The target is a bacterial transcriptional regulator.

Target sequence: MPEITRFYGIVIKMYFGDHLPPHFHAIYGEYVGMFNINTLEMIEGDLPKRAREMIIEWASKYQNELLDIWESQKFIRLPGLE

Starting antibody Fv, with its heavy chain (HC) and light chain (LC) each numbered sequentially: VH: EVQLVESGGGLVQPGGSLRLSCAASGFNFSEYAMNWVRQAPGKGLEWVSWIDALINLTYYADSVKGRFTISRDNAKNSLSLQMNSLRDEDTAVYYCARLFNTKEGYGLDVWGQGTTVTVSS VL: DIQMTQSPSSVSASVGDRVTITCRASQGIYNSFAWYQQKPGKAPKFLIYAYDILQSGVPSRFSGSGSGTDFTLTISSLQPEDFATYYCLQHTRGRVTFGGGTKVEIK

Modelled complex:
């Protein structure tokens, strides 16, 4: 499962699905959330509020890159949250 | 019942300002991204702006960027649009709309009835 | 920026006719596509999302199809209450774009 980046104990991974909107998964310990790349909202799962805030901040900076990875289905790593 | 109600529309001269409000009820407002969409007389729908539910991340159409400011107050279940430097082309019915978002897809699923802004010299 | 080209701009049809409306995106728009119905003087009504999933309460005569850049709304048997303007919508890269609309008029 390709890891896109990690920061502050959060791991960002992408799975190339068939019918789902462009999305990524964020893993934080035992918590897992699925995020829509276009809306930057958690659409499934459970994550602490502070982790969700950091994920949305990070994803807003790299939204175009995430969509490019999704479209090309070619894994690349991205920078973490500063 | 899920409901959105816009207010604050009116007649204003070019260069003026108005603040629109949208009152939400019947759902947990703090969990939803919210949108403004407008429709000029006899024209199609034009997206204006949206704001996310969590960190107040905002997006604007190029036609309004720098002049309009979207904001929300989750304690009051309200969405706002501050409109400055108004122009004739800003004349429209302004709708607030809720983002429907699931893993299967998304769209604007709940709309208010709209409030009319008329910018006229 | 993604542009949505909707066609036709209007159509005249009789009750019972099959009506087809199309939208074309200027670039690929995965599942981030929806259809709306708007009657005169009313707010738009959410009809279809993910290009082919009907919103709850939408009659089965409505259907959506498409992929990539080309999307279709079909009304299999037009009813008098279907007289309206139809808009497509996309959400991509944090920006929302509507098509220009298709007005369906009863002949």
């Amino acid at each position: 499962m390709p890891e896109i980046t990690r920061f502050y104990g959060i791991v960002i991974k992408m799975y190339f699905g068939d019918h789902l909107p462009p999305h990524f998964h964020a893993i934080y310990g035992e918590y897992v959330g699925m995020f829509n790349i276009n809306t930057l909202e958690m659409i499934e799962g459970d994550l602490p509020k502070r982790a969700r805030e950091m994920i949305i901040e990070w994803a807003s900076k790299y939204q175009n890159e995430l969509l490019d990875i999704w479209e090309s289905q070619k894994f690349i790593r991205l920078p973490g949250l500063e | 019942e899920v409901q959105l109600v816009e207010s604050g529309g009116g007649l204003v001269q070019p260069g003026g300002s108005l603040r629109l409000s949208c009152a939400a009820s019947g759902f947990n407002f703090s969990e939803y991204a919210m949108n403004w969409v407008r429709q000029a007389p006899g024209k199609g729908l034009e997206w204006v702006s949206w704001i996310d539910a969590l960190i107040n991340l905002t997006y604007y159409a190029d036609s309004v960027k720098g002049r309009f400011t979207i904001s929300r107050d989750n304690a009051k279940n309200s969405l706002s649009l501050q409109m400055n430097s108004l122009r004739d082309e800003d004349t429209a019915v302004y709708y607030c709309a809720r983002l429907f978002n699931t893993k299967e897809g998304y769209g604007l699923d709940v709309w208010g009835q709209g409030t009319t802004v008329t910018v006229s010299s | 920026d993604i542009q949505m080209t909707q066609s036709p701009s209007s159509v005249s049809a009789s009750v019972g006719d099959r009506v087809t409306i199309t939208c074309r995106a200027s670039q690929g728009i995965y599942n981030s596509f929806a259809w709306y119905q708007q009657k005169p003087g009313k707010a738009p009504k959410f009809l279809i999302y993910a290009y082919d999933i009907l919103q709850s309460g939408v009659p089965s005569r409505f259907s959506g199809s498409g992929s990539g850049t080309d999307f279709t709304l079909t009304i299999s048997s037009l009813q008098p209450e279907d007289f309206a303007t139809y808009y497509c919508l996309q959400h991509t890269r944090g920006r929302v774009t509507f098509g220009g609309g298709t007005k369906v008029e009863i002949k």

All structures and outcomes here are computed rather than measured, so read every effect on binding as a prediction.

The first variant changes L to T at HC position 57, in CDR-H2, where the leucine rests against S60 on a target helix. With this mutation in place, the antibody is predicted to bind worse, so the starting design remains the parent sequence. The modelled complex is too uncertain to show what the threonine touches or to explain the loss.

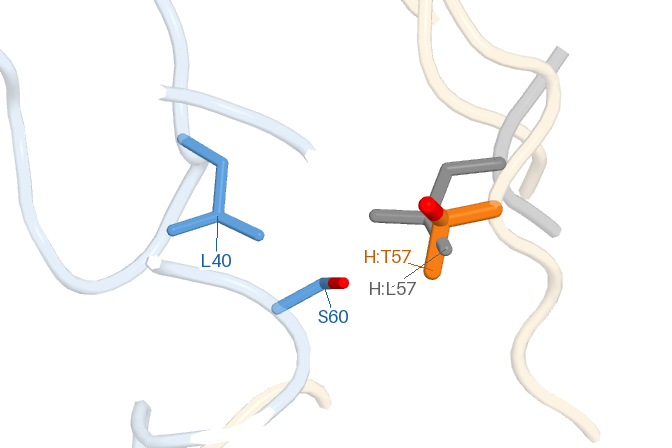
L to T at HC position 57 near target L40 and S60, with the old side chain gray, the new one orange and target residues blue. Each close-up shows one of several predicted models, with close polar atoms joined by dashes; some don't hold up in repeat predictions, and the text doesn't count them.

Next comes D to V at HC position 52, also in CDR-H2, where the aspartate only grazes target I56. This variant is predicted to perform better than the parent sequence, and the mutation is carried forward. Valine also just grazes I56, and HC L54 loses its contact with target K49, so the contacts don't explain the gain. Possibly a nonpolar side chain is easier to bury beside an isoleucine than a carboxylate, which must shed water.

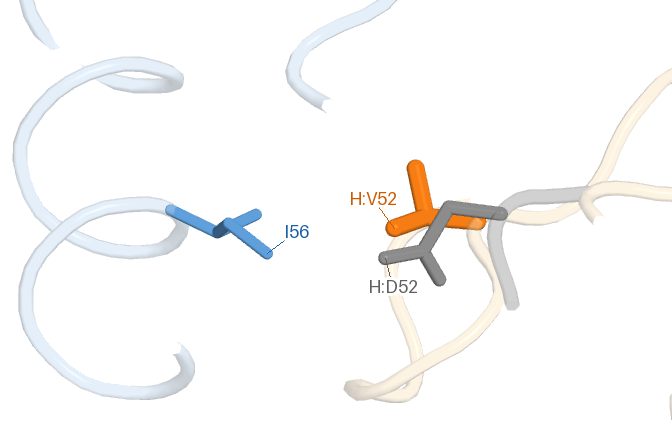
D to V at HC position 52, beside target I56.

In CDR-H3, a variant changes N to Y at HC position 101. The asparagine hydrogen bonds to T39 and E41 in a target loop and also packs against T39. The calculations indicate that tyrosine disfavors complex formation, and it is dropped. The ring lies against target E41 and I43, but the hydrogen bonds are gone, which suggests that packing here does not make up for lost polar contacts.

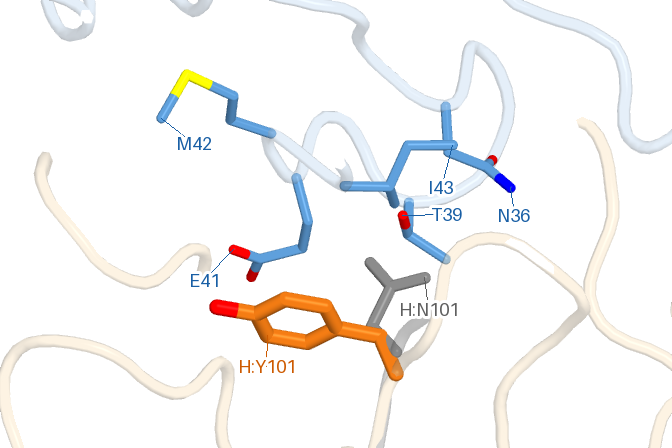
N to Y at HC position 101, with target T39, E41 and I43.

Another variant changes N to I at HC position 101, replacing the same hydrogen-bonding partner of target T39 and E41. It loses predicted affinity, so the asparagine stays. Isoleucine fits against target T39, E41 and I43, but its side chain cannot hydrogen bond. It is much smaller than tyrosine, so the missing bonds look a likelier shared cause than bulk alone.

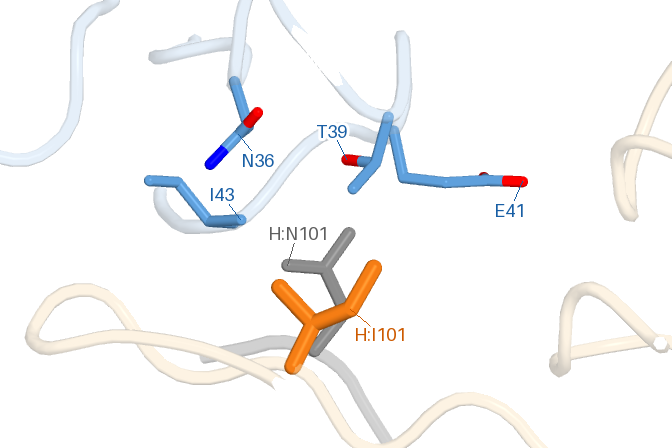
N to I at HC position 101, with target N36, T39, E41 and I43.

The following variant pairs L to T at HC position 57 with T to I at HC position 102. The leucine contacts target S60, while the CDR-H3 threonine only brushes target I43. With both mutations built in, the antibody is expected to be a tighter partner, and it becomes the parent sequence.

HC T57 still contacts S60, and HC I102 still only brushes I43. Elsewhere, HC V52 gains packing against target L40 and HC N101 against target E41, while LC Y30 and N31 lose target L20. A small shift in pose may be responsible. Neither mutation can take the credit, since I102 is untested alone and the earlier T57 variant still has HC D52.

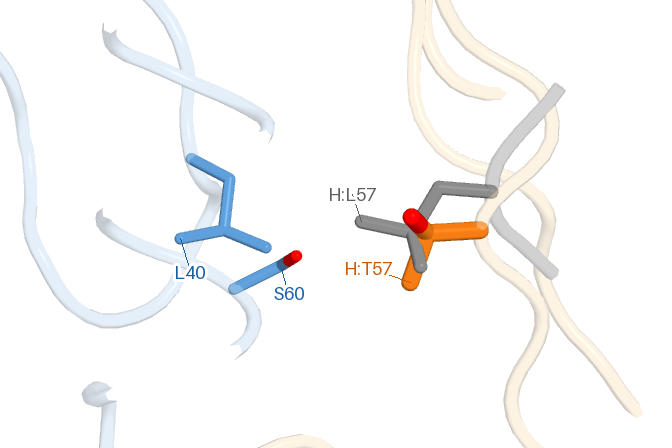
L to T at HC position 57, with target L40 and S60.

On the light chain, consider R to I at LC position 93, in CDR-L3. The arginine forms salt bridges with target D68 and E71, lies against L67 and makes a backbone hydrogen bond to N38. The result is modelled as a far looser binder and is set aside. Isoleucine keeps the backbone bond and the L67 contact but loses the salt bridges, so charge pairing with this acidic helix probably matters. HC Y59 also loses target L40, and LC N31 loses target P21.

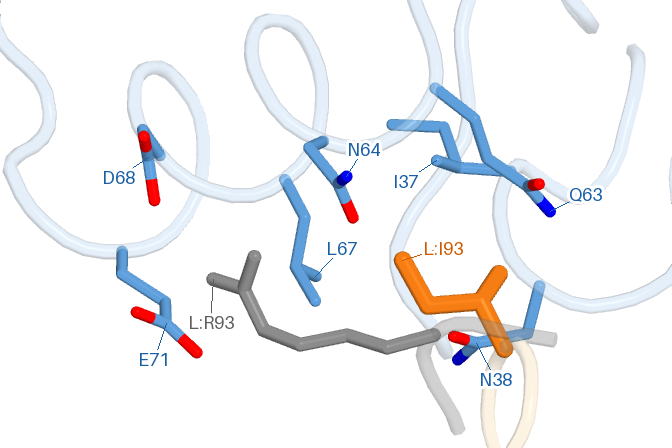
R to I at LC position 93, with target N38, L67, D68 and E71.

Back in CDR-H2, the mutation is I to H at HC position 55, where isoleucine sits against E53, I56 and E57 on a target helix. With histidine in place, predicted binding is far worse, and the parent sequence stands. Histidine keeps I56 and E57 but loses E53, while HC Y59 comes off target L40 and LC T92 off target N38. A flat, polar ring likely fits this surface less well than a branched aliphatic group.

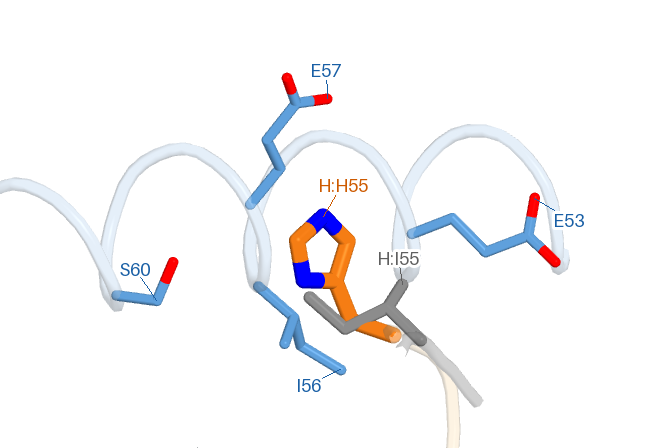
I to H at HC position 55, with target E53, I56 and E57.

Now take N to T at HC position 101. In the current parent sequence, the asparagine both hydrogen bonds to and packs against target T39 and E41. This variant performs better in the calculations and becomes the new parent sequence.

Threonine keeps those hydrogen bonds, adds a backbone hydrogen bond to E41, and packs against target N36, E41 and I43. It probably combines the packing of a branched side chain with a hydroxyl close enough to the backbone to bond with the loop. Elsewhere, HC V52 trades target L40 for I56, HC Y59 loses L40, and LC Y30 and N31 regain target L20.

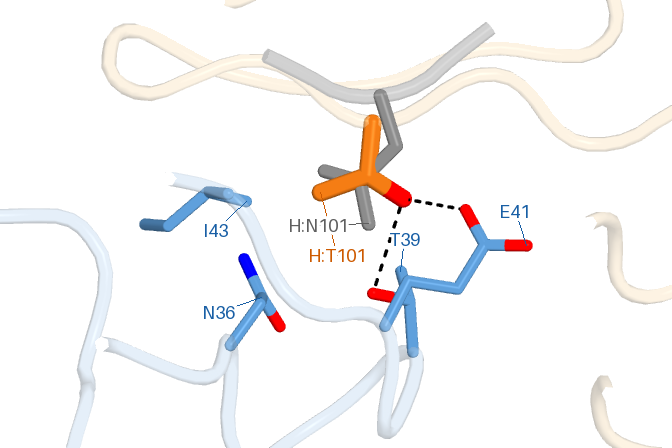
N to T at HC position 101, with target N36, T39, E41 and I43.

Nearby in CDR-H3, a variant changes L to E at HC position 99, where leucine leans on target T39. It loses a great deal of predicted affinity and is discarded. Glutamate still reaches T39 but puts a negative charge close to target E41. HC T101 also loses its hydrogen bond to T39 and its backbone bond to E41, so repulsion probably disturbs the neighboring polar network.

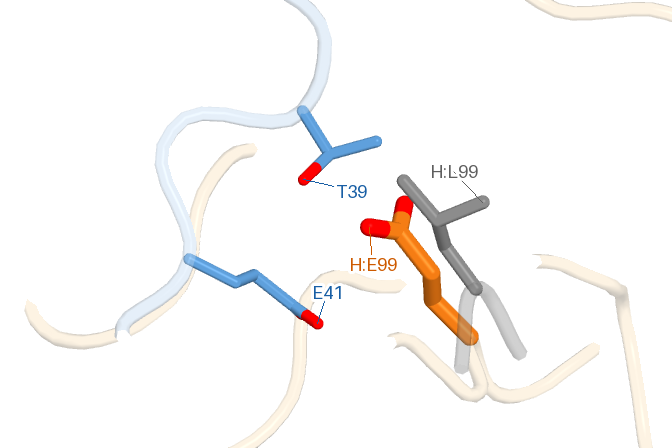
L to E at HC position 99, with target T39 and E41.

Changing L to G at HC position 99 removes the side chain that meets target T39 altogether. The target is expected to find this antibody a looser partner, so leucine is retained. Glycine makes no lasting contact, and LC Y30, N31 and T92 lose target E71, L20 and N38, respectively. Lost packing and a more flexible loop are both plausible causes.

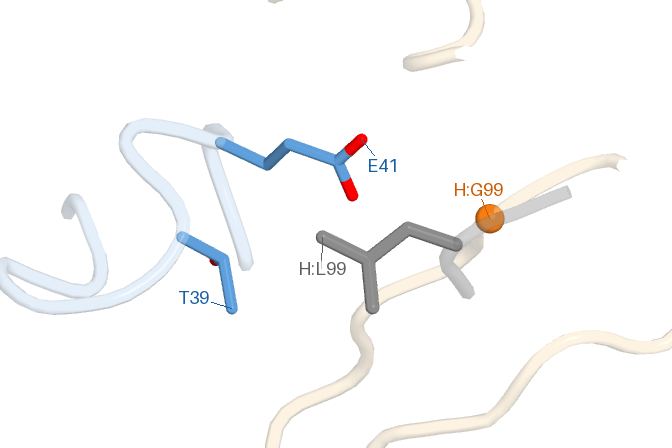
L to G at HC position 99, with target T39 and E41.

The next mutation is A to W at HC position 53, in CDR-H2, where alanine makes only glancing contact with target E41 and I56. The resulting antibody is computed to bind far more loosely and is not kept. Tryptophan packs against target L40, E41, M42 and I56 and hydrogen bonds to the L40 backbone, and HC V52 gains L40 too. However, HC E31 loses its salt bridge with target R52. The large ring may wedge the partners out of their preferred fit despite its added contacts.

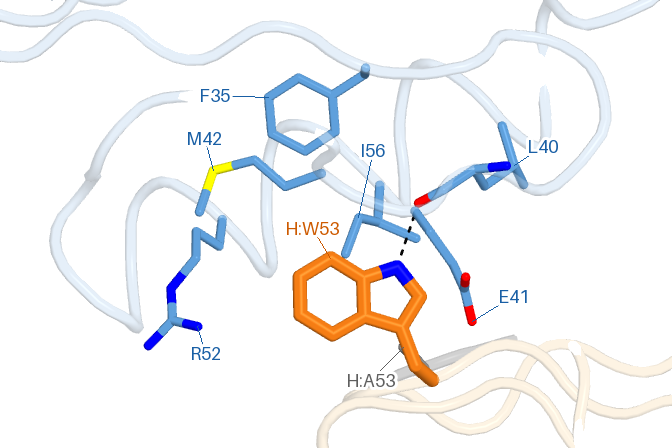
A to W at HC position 53, with target L40, E41, M42, R52 and I56.

A double variant changes E to R at HC position 31, in CDR-H1, and Y to L at HC position 59, in CDR-H2. The glutamate forms a salt bridge with target R52, and the tyrosine hydrogen bonds to target Q63. With both in place, the antibody is predicted to bind far worse, and neither is carried forward. HC R31 puts a positive charge beside R52, and HC L59 has no stable contact. Among other shifts, HC T101 loses its backbone bond to target E41, while HC Y106 gains a hydrogen bond to target N38. Repulsion and the lost Q63 bond could each contribute, but they cannot be separated here.

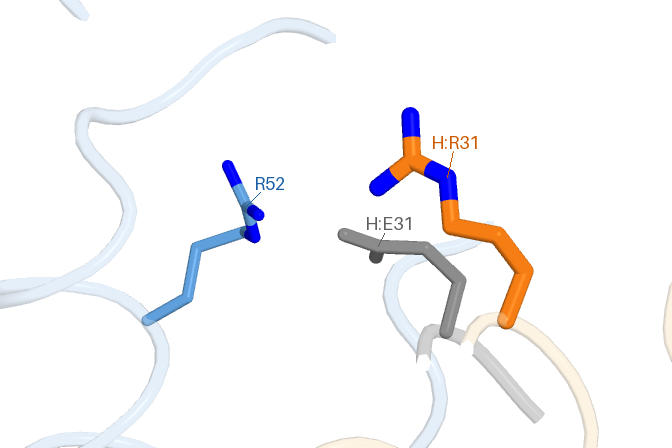
E to R at HC position 31, beside target R52.

Returning to CDR-H3, a variant changes Y to T at HC position 106, whose ring lies against target N36 and T39. It is predicted to perform on par with the parent sequence, which stays as it is. Threonine keeps T39 but not N36. HC K103 picks up target L20 as LC Y30 and N31 release it, and LC T92 loses target N38. The aromatic ring seems dispensable, perhaps because a smaller residue can still cover T39.

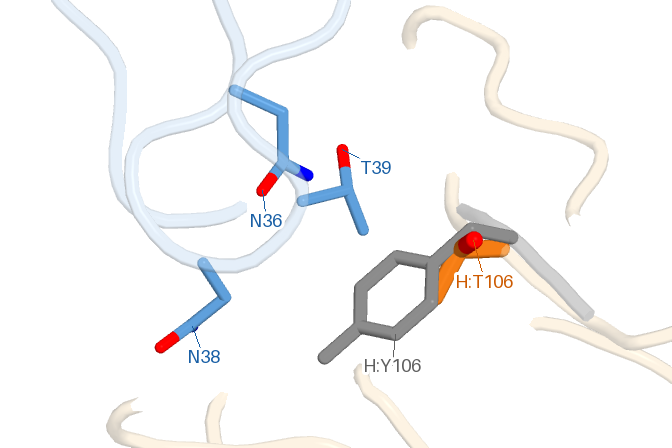
Y to T at HC position 106, with target N36, N38 and T39.

Then there is T to R at HC position 101, where threonine hydrogen bonds to target T39 and E41 and nestles against N36, E41 and I43. The calculations indicate that arginine strongly disfavors complex formation, so threonine stays. No reliable binding arrangement emerges, leaving the new contacts unknown. Arginine may simply be too long to reproduce the short-range bonds of threonine or asparagine, even with an acidic residue nearby.

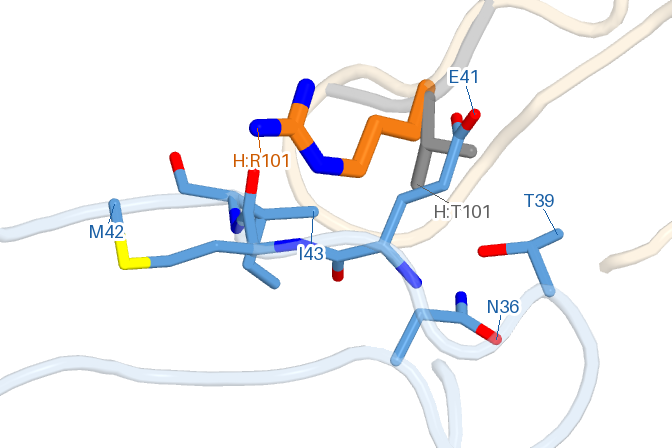
T to R at HC position 101, laid onto the parent sequence's pose, with target N36, T39, E41 and I43.

Another CDR-H2 variant changes W to Q at HC position 50, where tryptophan presses against target T39. Its predicted affinity falls sharply, and it is dropped. Glutamine holds no steady contact with the target, and HC V52 loses target I56. The broad indole likely provides a surface for T39 and may also support the surrounding antibody loops.

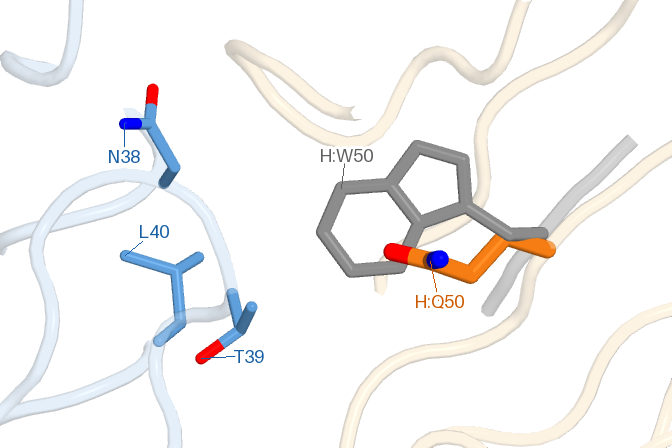
W to Q at HC position 50, with target N38, T39 and L40.

With L to S at HC position 99, the residue replaced is again the leucine against target T39. This antibody is expected to be a looser partner, leaving the parent sequence unchanged. Serine only skims target E41. Other contacts rearrange, with LC Y30 and N31 losing target L20 and HC K103 gaining it. Together with glutamate and glycine, this points to a need for nonpolar bulk here.

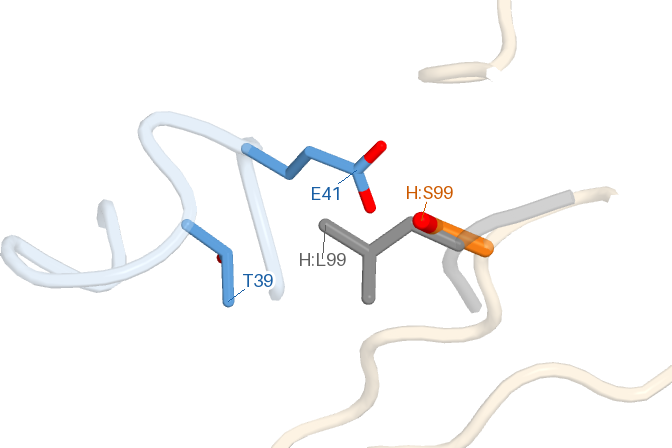
L to S at HC position 99, with target T39 and E41.

In CDR-H1, the mutation is Y to F at HC position 32, where tyrosine scarcely reaches target E41. The result is modelled as about as tight a binder as the parent sequence, which is retained. Phenylalanine makes the same marginal contact, suggesting that the hydroxyl contributes little.

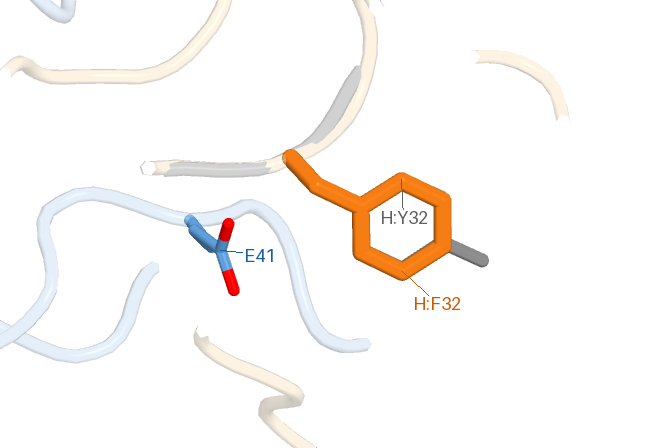
Y to F at HC position 32, beside target E41.

The best design overall carries four HC mutations: D to V at position 52, L to T at position 57, N to T at position 101 and T to I at position 102. It is predicted to bind far better than the starting antibody, and its interface is modelled with confidence.

Final sequence: VH: EVQLVESGGGLVQPGGSLRLSCAASGFNFSEYAMNWVRQAPGKGLEWVSWIVALINTTYYADSVKGRFTISRDNAKNSLSLQMNSLRDEDTAVYYCARLFTIKEGYGLDVWGQGTTVTVSS VL: DIQMTQSPSSVSASVGDRVTITCRASQGIYNSFAWYQQKPGKAPKFLIYAYDILQSGVPSRFSGSGSGTDFTLTISSLQPEDFATYYCLQHTRGRVTFGGGTKVEIK

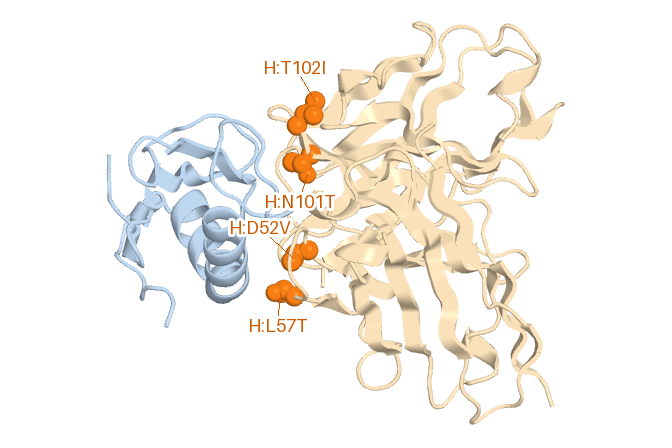
The whole final complex, with the target pale blue, the antibody pale orange and the side chains that differ from the start as orange spheres.

The predictions favor a binder that grips the target loop around T39 and E41 with close hydrogen bonds and surrounding hydrophobic support. That means a compact polar residue at HC 101, with threonine the best of those tried, a leucine-like side chain at HC 99 and a large aromatic at HC 50. Along the target helix bearing I56, they favor branched aliphatic residues at HC 52 and 55 and a small one at HC 53. On the acidic helix, they favor LC R93 paired with target D68 and E71.

HC E31 and Y59, facing target R52 and Q63, look worth keeping, as do HC T57 and I102, although the support for each pair is joint. HC 32 tolerates phenylalanine, and HC 106 tolerates threonine. The predictions argue against placing like charges near target E41 or R52, giving up salt bridges or hydrogen bonds for packing alone, shrinking HC 50 or 99, and putting bulky side chains at HC 53 or 101.